Q: Which surface does this antibody Fv cover on its target, an RNA ligase/cyclic nucleotide phosphodiesterase family protein from Saponaria officinalis?

Target sequence: MTTNDAEKYAPFAIWGIPSENVKDRIEIINRALREEFGGPKLDPHLTVVGMTSLTRADALKRFNAACQGLKAYPAHTKGVSIGSSFWQCVYVLLDTNPEVMETSAHCRKHFGYTSDMDTPYMPHMSLLYANLTNEEKQKALEKANALDDQFGDLGFTIDRLELWITDANETLSSWEKVDEFHLQKHCH

Starting heavy (HC) and light (LC) variable domains: VH: QVQLVESGGGVVQPGRSLRLSCAASGFTLSSYSMHWVRQAPGKGLEWVAVIWKREGKKYYTDSVKGRFTISRDNSKNTLYLQMNTLRAEDTAVYYCARRVYYPLFDNVYSMDVWGKGTTVTVSS VL: DIQMTQSPSSLSASVGDRVTITCRASQSVNFGLNWYQQKPGKAPKLLIYAALLLESGVPSRFSGSGSGTDFTLTISSLQPEDFATYYCQQSFTARYTFGGGTKVEIK

Here is the predicted structure of the unmutated complex.
């Protein structure tokens, strides 16, 4: 890696990674939805901090600092929903429990954001990225629920964060994992 | 079908007051943060004020703070700008604008829908 | 407040030319940078949002690039209907700011 690569700005994000059983269920749903509606293959995740313009060196420092002392935390799905963009097309909502919300706020602070937000963090995991009509989204929602009728009410643990380069290219071809951090478990 | 229509502009003397209205149709105004932006004759765009969707938090540019009040009436789907103690430099076309959020990014918004503007002239 | 410095303040170009307009923020706004087009006597129109993304219905000859503090609007092949003033605007803080504008004149 050259000095110029270290100084180059890229769009970095922090992802929370669901447990393997949840990842597998998302992958099954995503494959079936893509077969009918199109769209790229996605890597299952919860966005904890969205795209932020940083150098690789600065992103790594901030990511590692943010992760120090963070604990693995509970998450719970709260229904499959549809949205209005390619990036929020079909997704499962998560409960806004304190740990989910506080982990995002903590990490965002390390990435240079203030805590005062007009639009509250909406934790979710995408099931499909696509440009669909409202009618197609309704069909996709129905299909997702038919494929896995218990996925919208499921508890799991987030015990790993990942640092990714992401951009707004709808092919996802430039998305790249850069680092990861395994969160410490609570004493129980 | 989404539309914003401003009204209430006019010619007034310095020191007087005006209230601008911005009627929204095709969407629920309370679901969005709303802005006022002005443009003095022959000049660029100047942001004036915002009222946030969340809890109605308000921010103003320094030159109008203490004199202007942004507000909304959700039952009438209407945004307001109360302009007190008007000065010659407040002369401008006033636009209202709807703000949208982009969730792939953190803290990224744009103003996707604008009204056609209403003209305020402050002169002796 | 975050100051937005836009250049050039005006330019003249021929139909078919590649036009580049720059915008610099006094501190990082990440991707919170938008571009608007304003024609004489009309309201501004959103062209580019999140520094990079084309608003629906905007011709593909328009593109945005950059992040952080340095941003560029490019028109790959200028058309007669692109005669307008262009503004950058940051949305990163609660108090928005616009660049001074770039007036594009067709020769």
């Amino acid at each position: 890696m050259t000095t110029n690569d270290a100084e180059k700005y890229a769009p970095f994000a922090i992802w929370g990674i669901p447990s393997e059983n949840v990842k597998d269920r998302i992958e099954i749903i995503n494959r079936a939805l893509r077969e009918e509606f199109g769209g790229p293959k996605l890597d299952p995740h919860l966005t904890v901090v969205g795209m932020t313009s940083l150098t690789r060196a600065d992103a790594l420092k901030r990511f590692n600092a943010a992760c120090q002392g963070l604990k693995a935390y509970p998450a719970h799905t709260k229904g499959v929903s549809i949205g209005s963009s390619f990036w929020q097309c079909v997704y499962v909502l998560l409960d806004t429990n304190p740990e989910v919300m506080e982990t995002s706020a903590h990490c965002r602070k390390h990435f240079g954001y203030t805590s005062d937000m007009d639009t509250p963090y909406m934790p979710h995991m995408s099931l499909l990225y696509a440009n669909l009509t409202n009618e197609e989204k309704q069909k996709a929602l129905e299909k997702a629920n038919a494929l896995d009728d218990q996925f919208g009410d499921l508890g799991f643990t987030i015990d790993r964060l990942e640092l990714w380069i992401t951009d707004a290219n709808e092919t996802l071809s430039s998305w790249e994992k850069v680092d990861e951090f395994h969160l410490q478990k609570h004493c129980h | 079908q989404v539309q914003l229509v401003e009204s209430g502009g006019g010619v007034v003397q310095p020191g007087r007051s005006l209230r601008l209205s911005c009627a929204a149709s095709g969407f629920t105004l309370s679901s969005y943060s709303m802005h006022w932006v002005r443009q003095a004759p022959g000049k660029g765009l100047e942001w004036v004020a915002v009222i946030w969707k969340r809890e109605g938090k308000k921010y103003y540019t320094d030159s109008v703070k203490g004199r202007f009040t942004i507000s909304r009436d959700n039952s009438k789907n209407t945004l307001y700008l109360q302009m007190n103690t008007l000065r010659a430099e407040d002369t401008a076309v006033y636009y209202c604008a709807r703000r949208v959020y982009y969730p792939l990014f953190d803290n990224v918004y744009s103003m996707d829908v604008w009204g056609k503007g209403t003209t305020v002239t402050v002169s002796s | 407040d975050i100051q937005m410095t836009q250049s050039p303040s005006s330019l003249s170009a021929s139909v078919g030319d590649r036009v580049t307009i720059t915008c610099r923020a006094s501190q990082s706004v990440n991707f919170g940078l938008n571009w608007y087009q304003q024609k004489p006597g009309k309201a501004p129109k959103l062209l580019i949002y999140a520094a990079l993304l084309l608003e629906s219905g905007v011709p593909s000859r328009f593109s945005g690039s950059g992040s952080g503090t340095d941003f560029t609007l490019t028109i790959s092949s200028l058309q007669p209907e692109d005669f307008a003033t262009y503004y950058c605007q940051q949305s990163f803080t609660a108090r928005y700011t616009f660049g001074g504008g770039t007036k594009v004149e067709i020769k």

A: Mostly loops, with a little strand and helix. HC CDR-H2 meets an acidic stretch of the target at D116 and D118. CDR-H3 reaches from there and T119 to R108, Y113 and a hydrophobic patch of M51, W87 and A168. The LC covers T52, S53 and Y113. Numbering is sequential along each chain, and residues without an HC or LC label are the target's. All structures and binding outcomes here are computed, not measured. Each variant is built on and compared with the baseline, the best design so far.

Q: Is the interaction with the target likely to be reinforced by HC K57Y?

A: No, it is likely undermined. HC K57, in CDR-H2, forms a salt bridge with D116, whereas the neutral tyrosine finds no steady partner. The hydrogen bond from HC Y59 to D116 also goes, as does HC N107's packing on Y113. Losing the grip on D116 plausibly explains the drop.

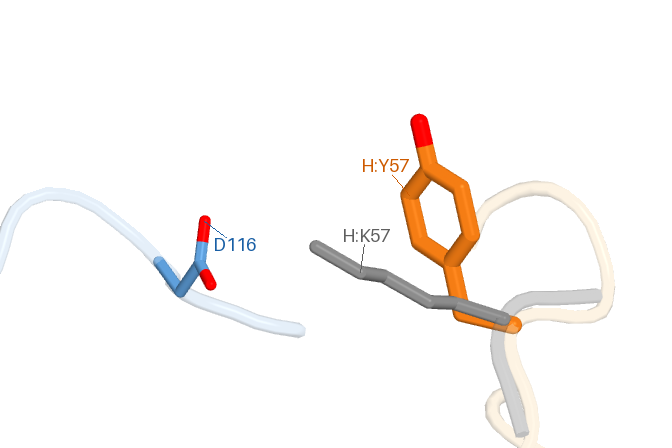
HC K57Y beside D116, with the old side chain in gray, the new one in orange and target residues in blue. Dashes in these pictures mark polar contacts in a single prediction; some don't hold up in repeat predictions, and the text doesn't count them.

Q: Predict the consequence of HC F105W for target engagement.

A: Probably no change in engagement. HC F105, in CDR-H3, rests on M51. Tryptophan keeps that contact and reaches A168 too, so there seems to be room for a larger ring but little reward. The baseline stays.

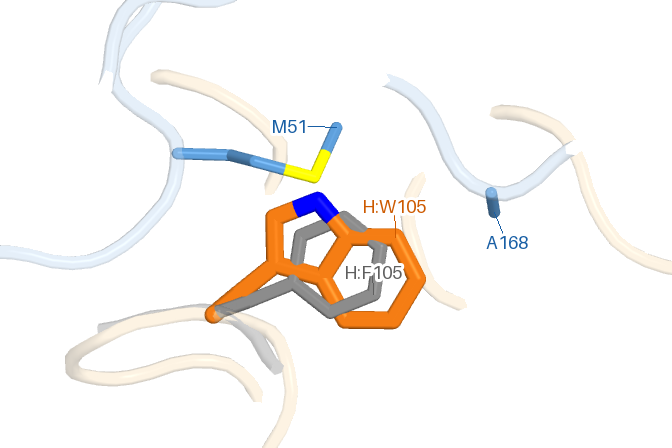
HC F105W with M51 and A168.

Q: Is the HC S33R/LC F31Y/LC F92V variant predicted to bind less well than the baseline?

A: Yes, much weaker binding is predicted. In CDR-H1, arginine turns HC S33's hydrogen bond with D118 into a salt bridge. LC Y31, in CDR-L1, keeps the phenylalanine's contacts with P11, M51, T52 and S53. LC V92, in CDR-L3, gives up packing on Y113 and makes a backbone hydrogen bond with D118. The pose shifts, and HC W52 loses its hold on D116, M117 and D118. That rearrangement may outweigh the new salt bridge, though no single edit can be blamed.

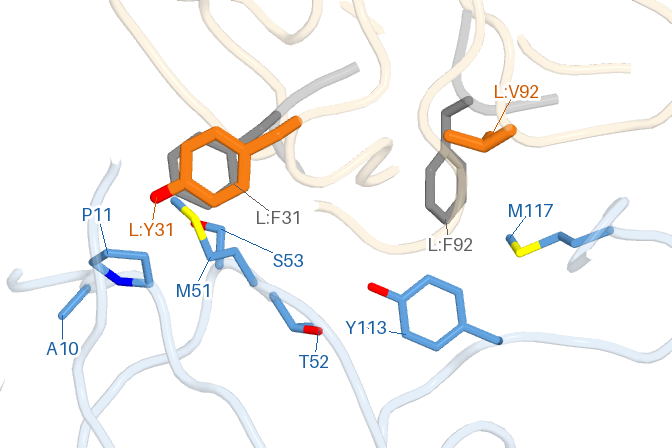
LC F31Y/LC F92V with target residues including P11, M51, T52, S53 and Y113.

Q: Is binding preserved, improved, or reduced following HC Y101P/HC F105L/LC F31L?

A: Greatly reduced, the predictions say. HC Y101, in CDR-H3, packs against T119, which proline only grazes. HC L105 still meets M51, but LC L31 merely brushes P11 and M51, and HC L104 loses A168. Removing these aromatic rings together seems to thin the packing, and proline may also constrain the loop.

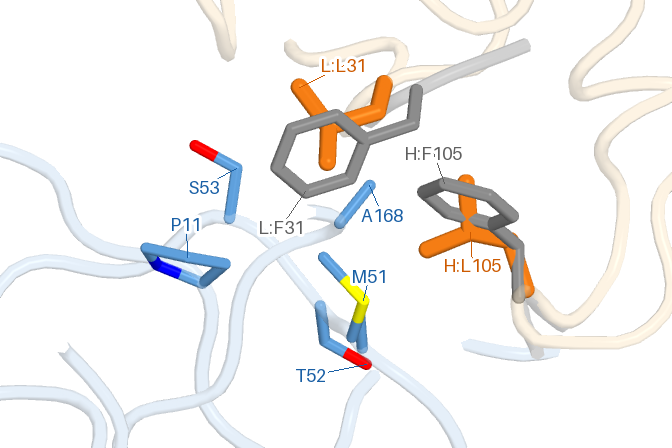
LC F31L/HC F105L with P11, M51, T52, S53 and A168.

Q: Is HC W52D/HC Y101Q/HC F105L likely to reinforce the interaction?

A: No, it is likely to undermine it severely. HC W52, in CDR-H2, lies against D116, M117 and D118, and aspartate instead puts a negative charge close to D118. HC Q101 keeps contact with T119, while HC L105 hardly reaches M51. The HC K57 salt bridge to D116 also disappears. Charge repulsion is a plausible contributor, but it is not tested alone.

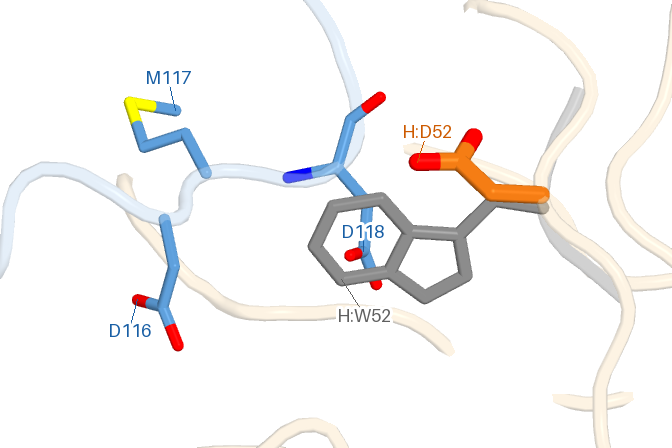
HC W52D with D116, M117 and D118.

Q: What does HC R99Y do to predicted target engagement?

A: Probably weaker engagement. HC R99, in CDR-H3, packs against D118 and forms a salt bridge with it. Tyrosine makes no lasting target contact, which suggests that this position needs a positive charge to answer the aspartate.

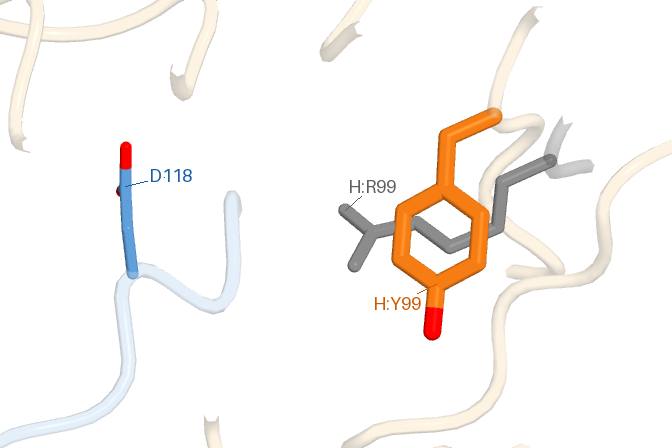
HC R99Y with D118.

Q: Is HC W52R/HC Y101H/HC L104Y expected to bind less well than the baseline?

A: Yes, weaker binding is expected. HC R52 forms a salt bridge with D118 but drops the tryptophan's contacts with D116 and M117, and HC H101 stays on T119. HC L104, in CDR-H3, sits among M51, W87 and A168, with a backbone hydrogen bond to M51. Tyrosine lies against W87 and W175 instead and loses that bond. It may fit the patch poorly, although HC S33 and HC R54 also lose hydrogen bonds to D118, so the cause is uncertain.

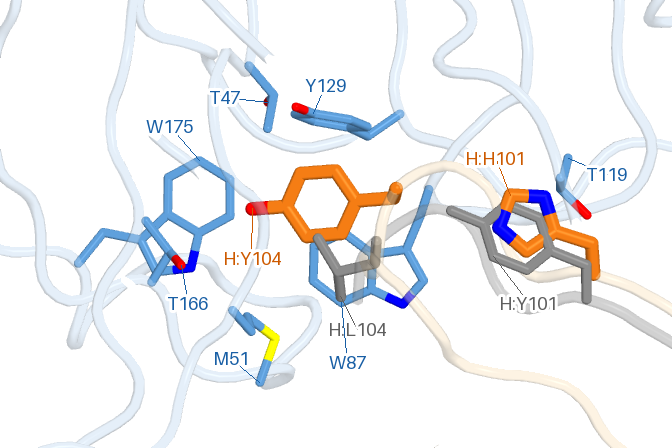
HC L104Y/HC Y101H with target residues including M51, W87, T119 and W175.

Q: Is binding preserved, improved, or reduced following HC Y59H/HC D106N/LC F31Y?

A: Preserved, as modelled. Histidine loses the hydrogen bond that HC Y59 makes from CDR-H2 to D116. In CDR-H3, HC N106 gives up the aspartate's salt bridge with R108, but keeps its bond to the G50 backbone and adds hydrogen bonds to T52 and Y113. LC Y31 packs as phenylalanine does. Gains may offset losses, and the baseline stays.

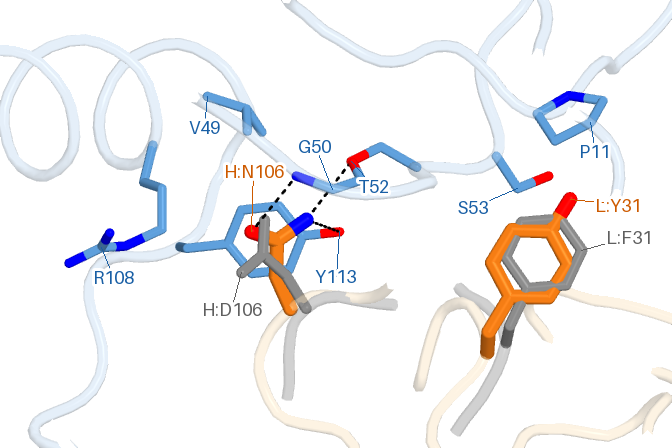
HC D106N/LC F31Y with target residues including G50, T52, S53, R108 and Y113.

Q: Is the interaction likely to be reinforced by HC Y109R/LC N30E/LC F31M?

A: No, it is likely much undermined. In the baseline, HC Y109 of CDR-H3 packs against and hydrogen-bonds to T119, LC N30 of CDR-L1 bonds to the S53 backbone and Y113, and LC F31 covers P11 and M51 through S53. The variant cannot be placed reliably on the target, so its contacts are unknown and cannot explain the loss.

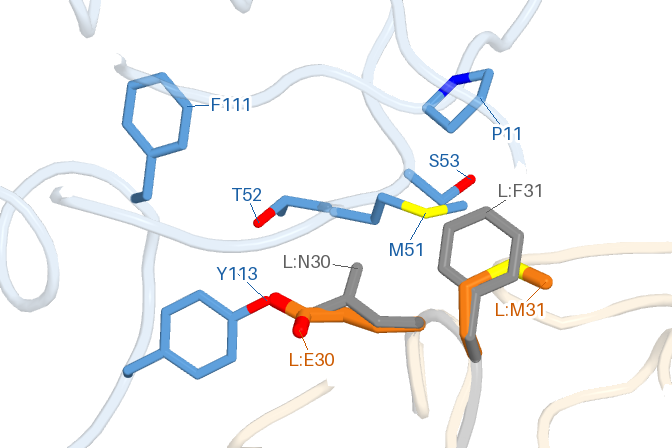
LC F31M/LC N30E laid onto the baseline's pose, with target residues including P11, M51, T52, S53 and Y113.

Q: Predict the consequence of HC R99K for target engagement.

A: Probably stronger engagement. Lysine keeps the salt bridge with D118, though not the arginine's packing against it. Together with the tyrosine result, this supports a need for positive charge here. The contacts do not show why lysine does better. HC R99K joins the baseline.

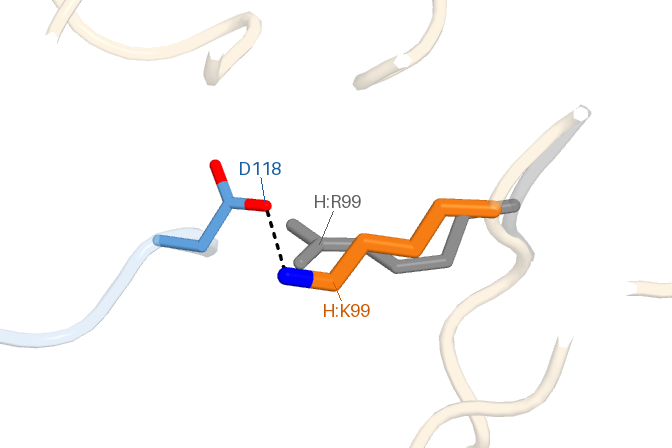
HC R99K with D118.

Q: Is the HC Y101H variant predicted to bind less well than the baseline?

A: No; better binding is predicted. Histidine packs against T119 as tyrosine does. Elsewhere, HC K99 gains packing on D118 and HC L104 regains its backbone bond to M51, while HC D106 loses packing on G50. The smaller ring may let CDR-H3 settle better. The edit is carried forward, and its earlier appearance in a losing variant shows how companions can mask a useful change.

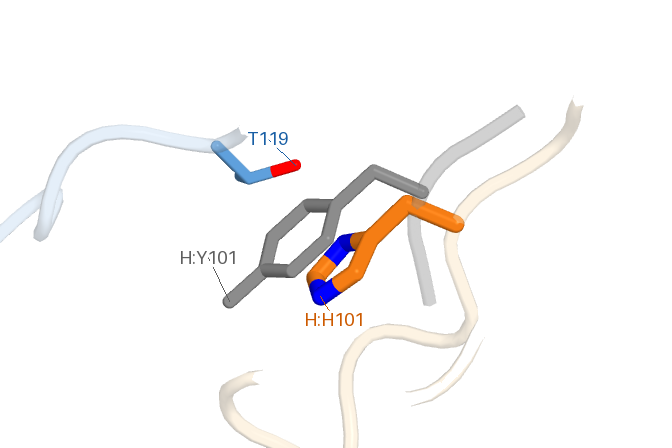
HC Y101H with T119.

Q: Is binding preserved, improved, or reduced following LC F92Y?

A: It is predicted to be preserved. Phenylalanine packs against Y113, whereas tyrosine hydrogen-bonds to the G112 backbone, and HC R54 loses a contact with P120. It looks like an even trade, and the baseline stays.

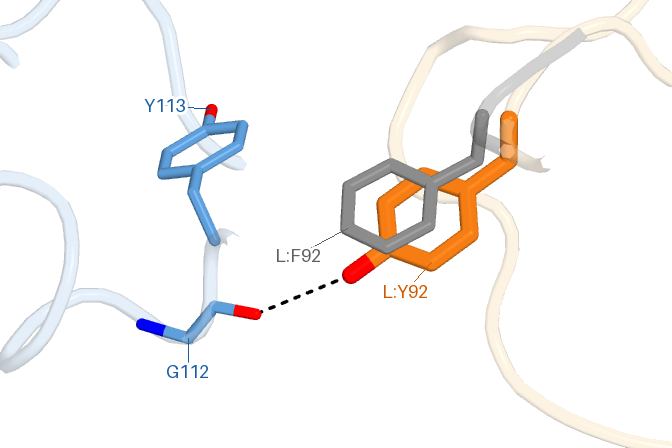
LC F92Y with G112 and Y113.

Q: Is HC W52L/LC F31L/LC F92Y likely to reinforce the interaction?

A: Yes, it is likely reinforced. Both leucines touch less than the rings they replace: HC L52 keeps only D118, and LC L31 only S53. LC Y92 now packs against Y113 and S115 and hydrogen-bonds to T114. HC N107 gains hydrogen bonds to R108 and the S115 backbone, while HC S33 loses its bond to D118 and HC R54 lets go of M117 and D118.

The smaller side chains may allow a closer fit around Y113 to S115. Since LC F92Y alone is neutral and LC F31L also appears in a much poorer variant, the credit belongs to the combination. All three edits enter the baseline.

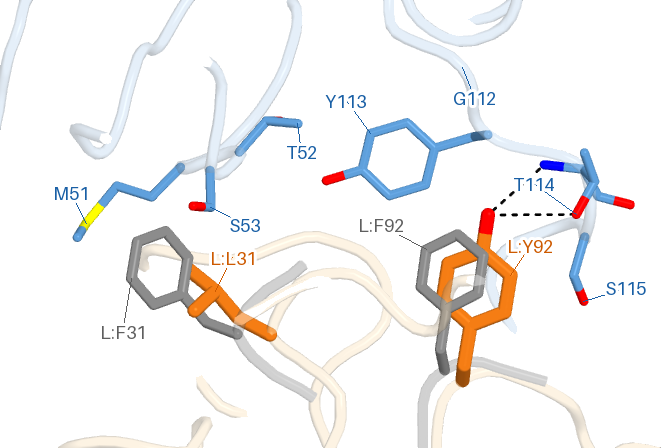
LC F92Y/LC F31L with target residues including M51, S53, Y113, T114 and S115.

Q: Predict the consequence of HC L52R/HC R54K/LC Y92F for target engagement.

A: Probably no change in engagement. HC R52 adds salt bridges with D116 and D118, HC K54 rests on P120 as the arginine does, and HC K57 and HC Y59 re-engage D116. However, LC F92 keeps only Y113, and both HC D106 and HC N107 lose their links to R108. Gains at the aspartates appear to cancel losses around R108 and T114, so the baseline stays.

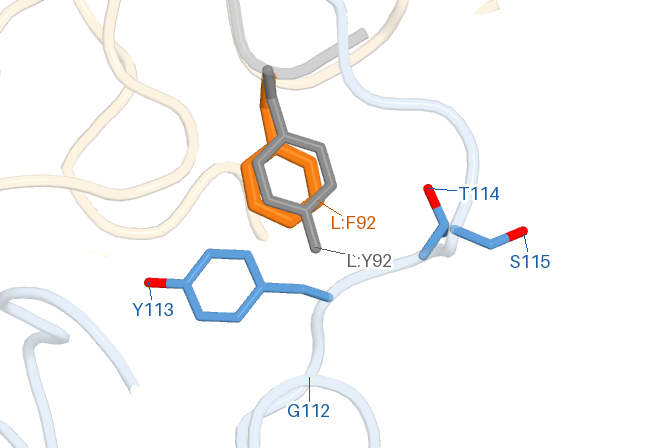
LC Y92F with G112, Y113, T114 and S115.

Q: Which design comes out best overall?

A: The one carrying HC W52L/HC R99K/HC Y101H/LC F31L/LC F92Y. It is predicted to bind far better than the start, with a confidently modelled interface.

Its sequence: VH: QVQLVESGGGVVQPGRSLRLSCAASGFTLSSYSMHWVRQAPGKGLEWVAVILKREGKKYYTDSVKGRFTISRDNSKNTLYLQMNTLRAEDTAVYYCARKVHYPLFDNVYSMDVWGKGTTVTVSS VL: DIQMTQSPSSLSASVGDRVTITCRASQSVNLGLNWYQQKPGKAPKLLIYAALLLESGVPSRFSGSGSGTDFTLTISSLQPEDFATYYCQQSYTARYTFGGGTKVEIK

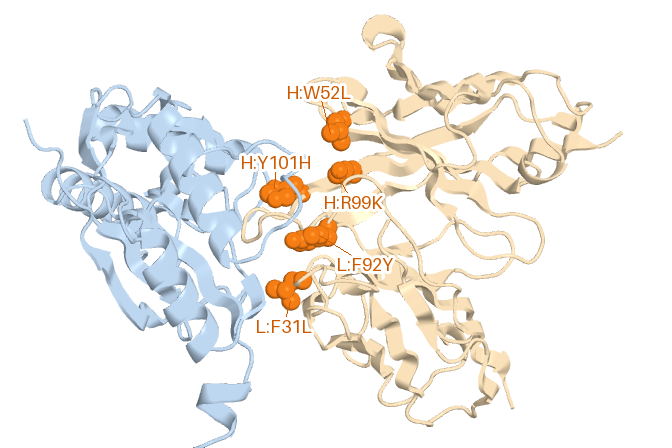
The whole final complex, with the target in pale blue, the binder in pale orange and side chains that differ from the start as orange spheres.

Q: What does this target want from a binder?

A: The predictions favor a positive charge at HC 99 facing D118, with lysine ahead of arginine, and histidine at HC 101 against T119. These preferences rest on single edits. The best design also keeps HC L104 in the M51, W87 and A168 patch, an aromatic at HC 105 on M51, HC Y109 on D118 and T119, and polar HC D106 and HC N107 at R108. LC N30 hydrogen-bonds to S53. Leucines at HC 52 and LC 31 are favored as a set with LC Y92, which bonds to T114.

The predictions argue against replacing the charge at HC 99 or HC 57 with tyrosine, although the latter is tested only in the starting design and the best design makes no steady contact with D116. More tentatively, they disfavor an acid at HC 52, proline at HC 101, tyrosine at HC 104, and changing HC Y109 and the CDR-L1 contacts together. Extra salt bridges are no guarantee of better predicted binding when other contacts are lost along the way.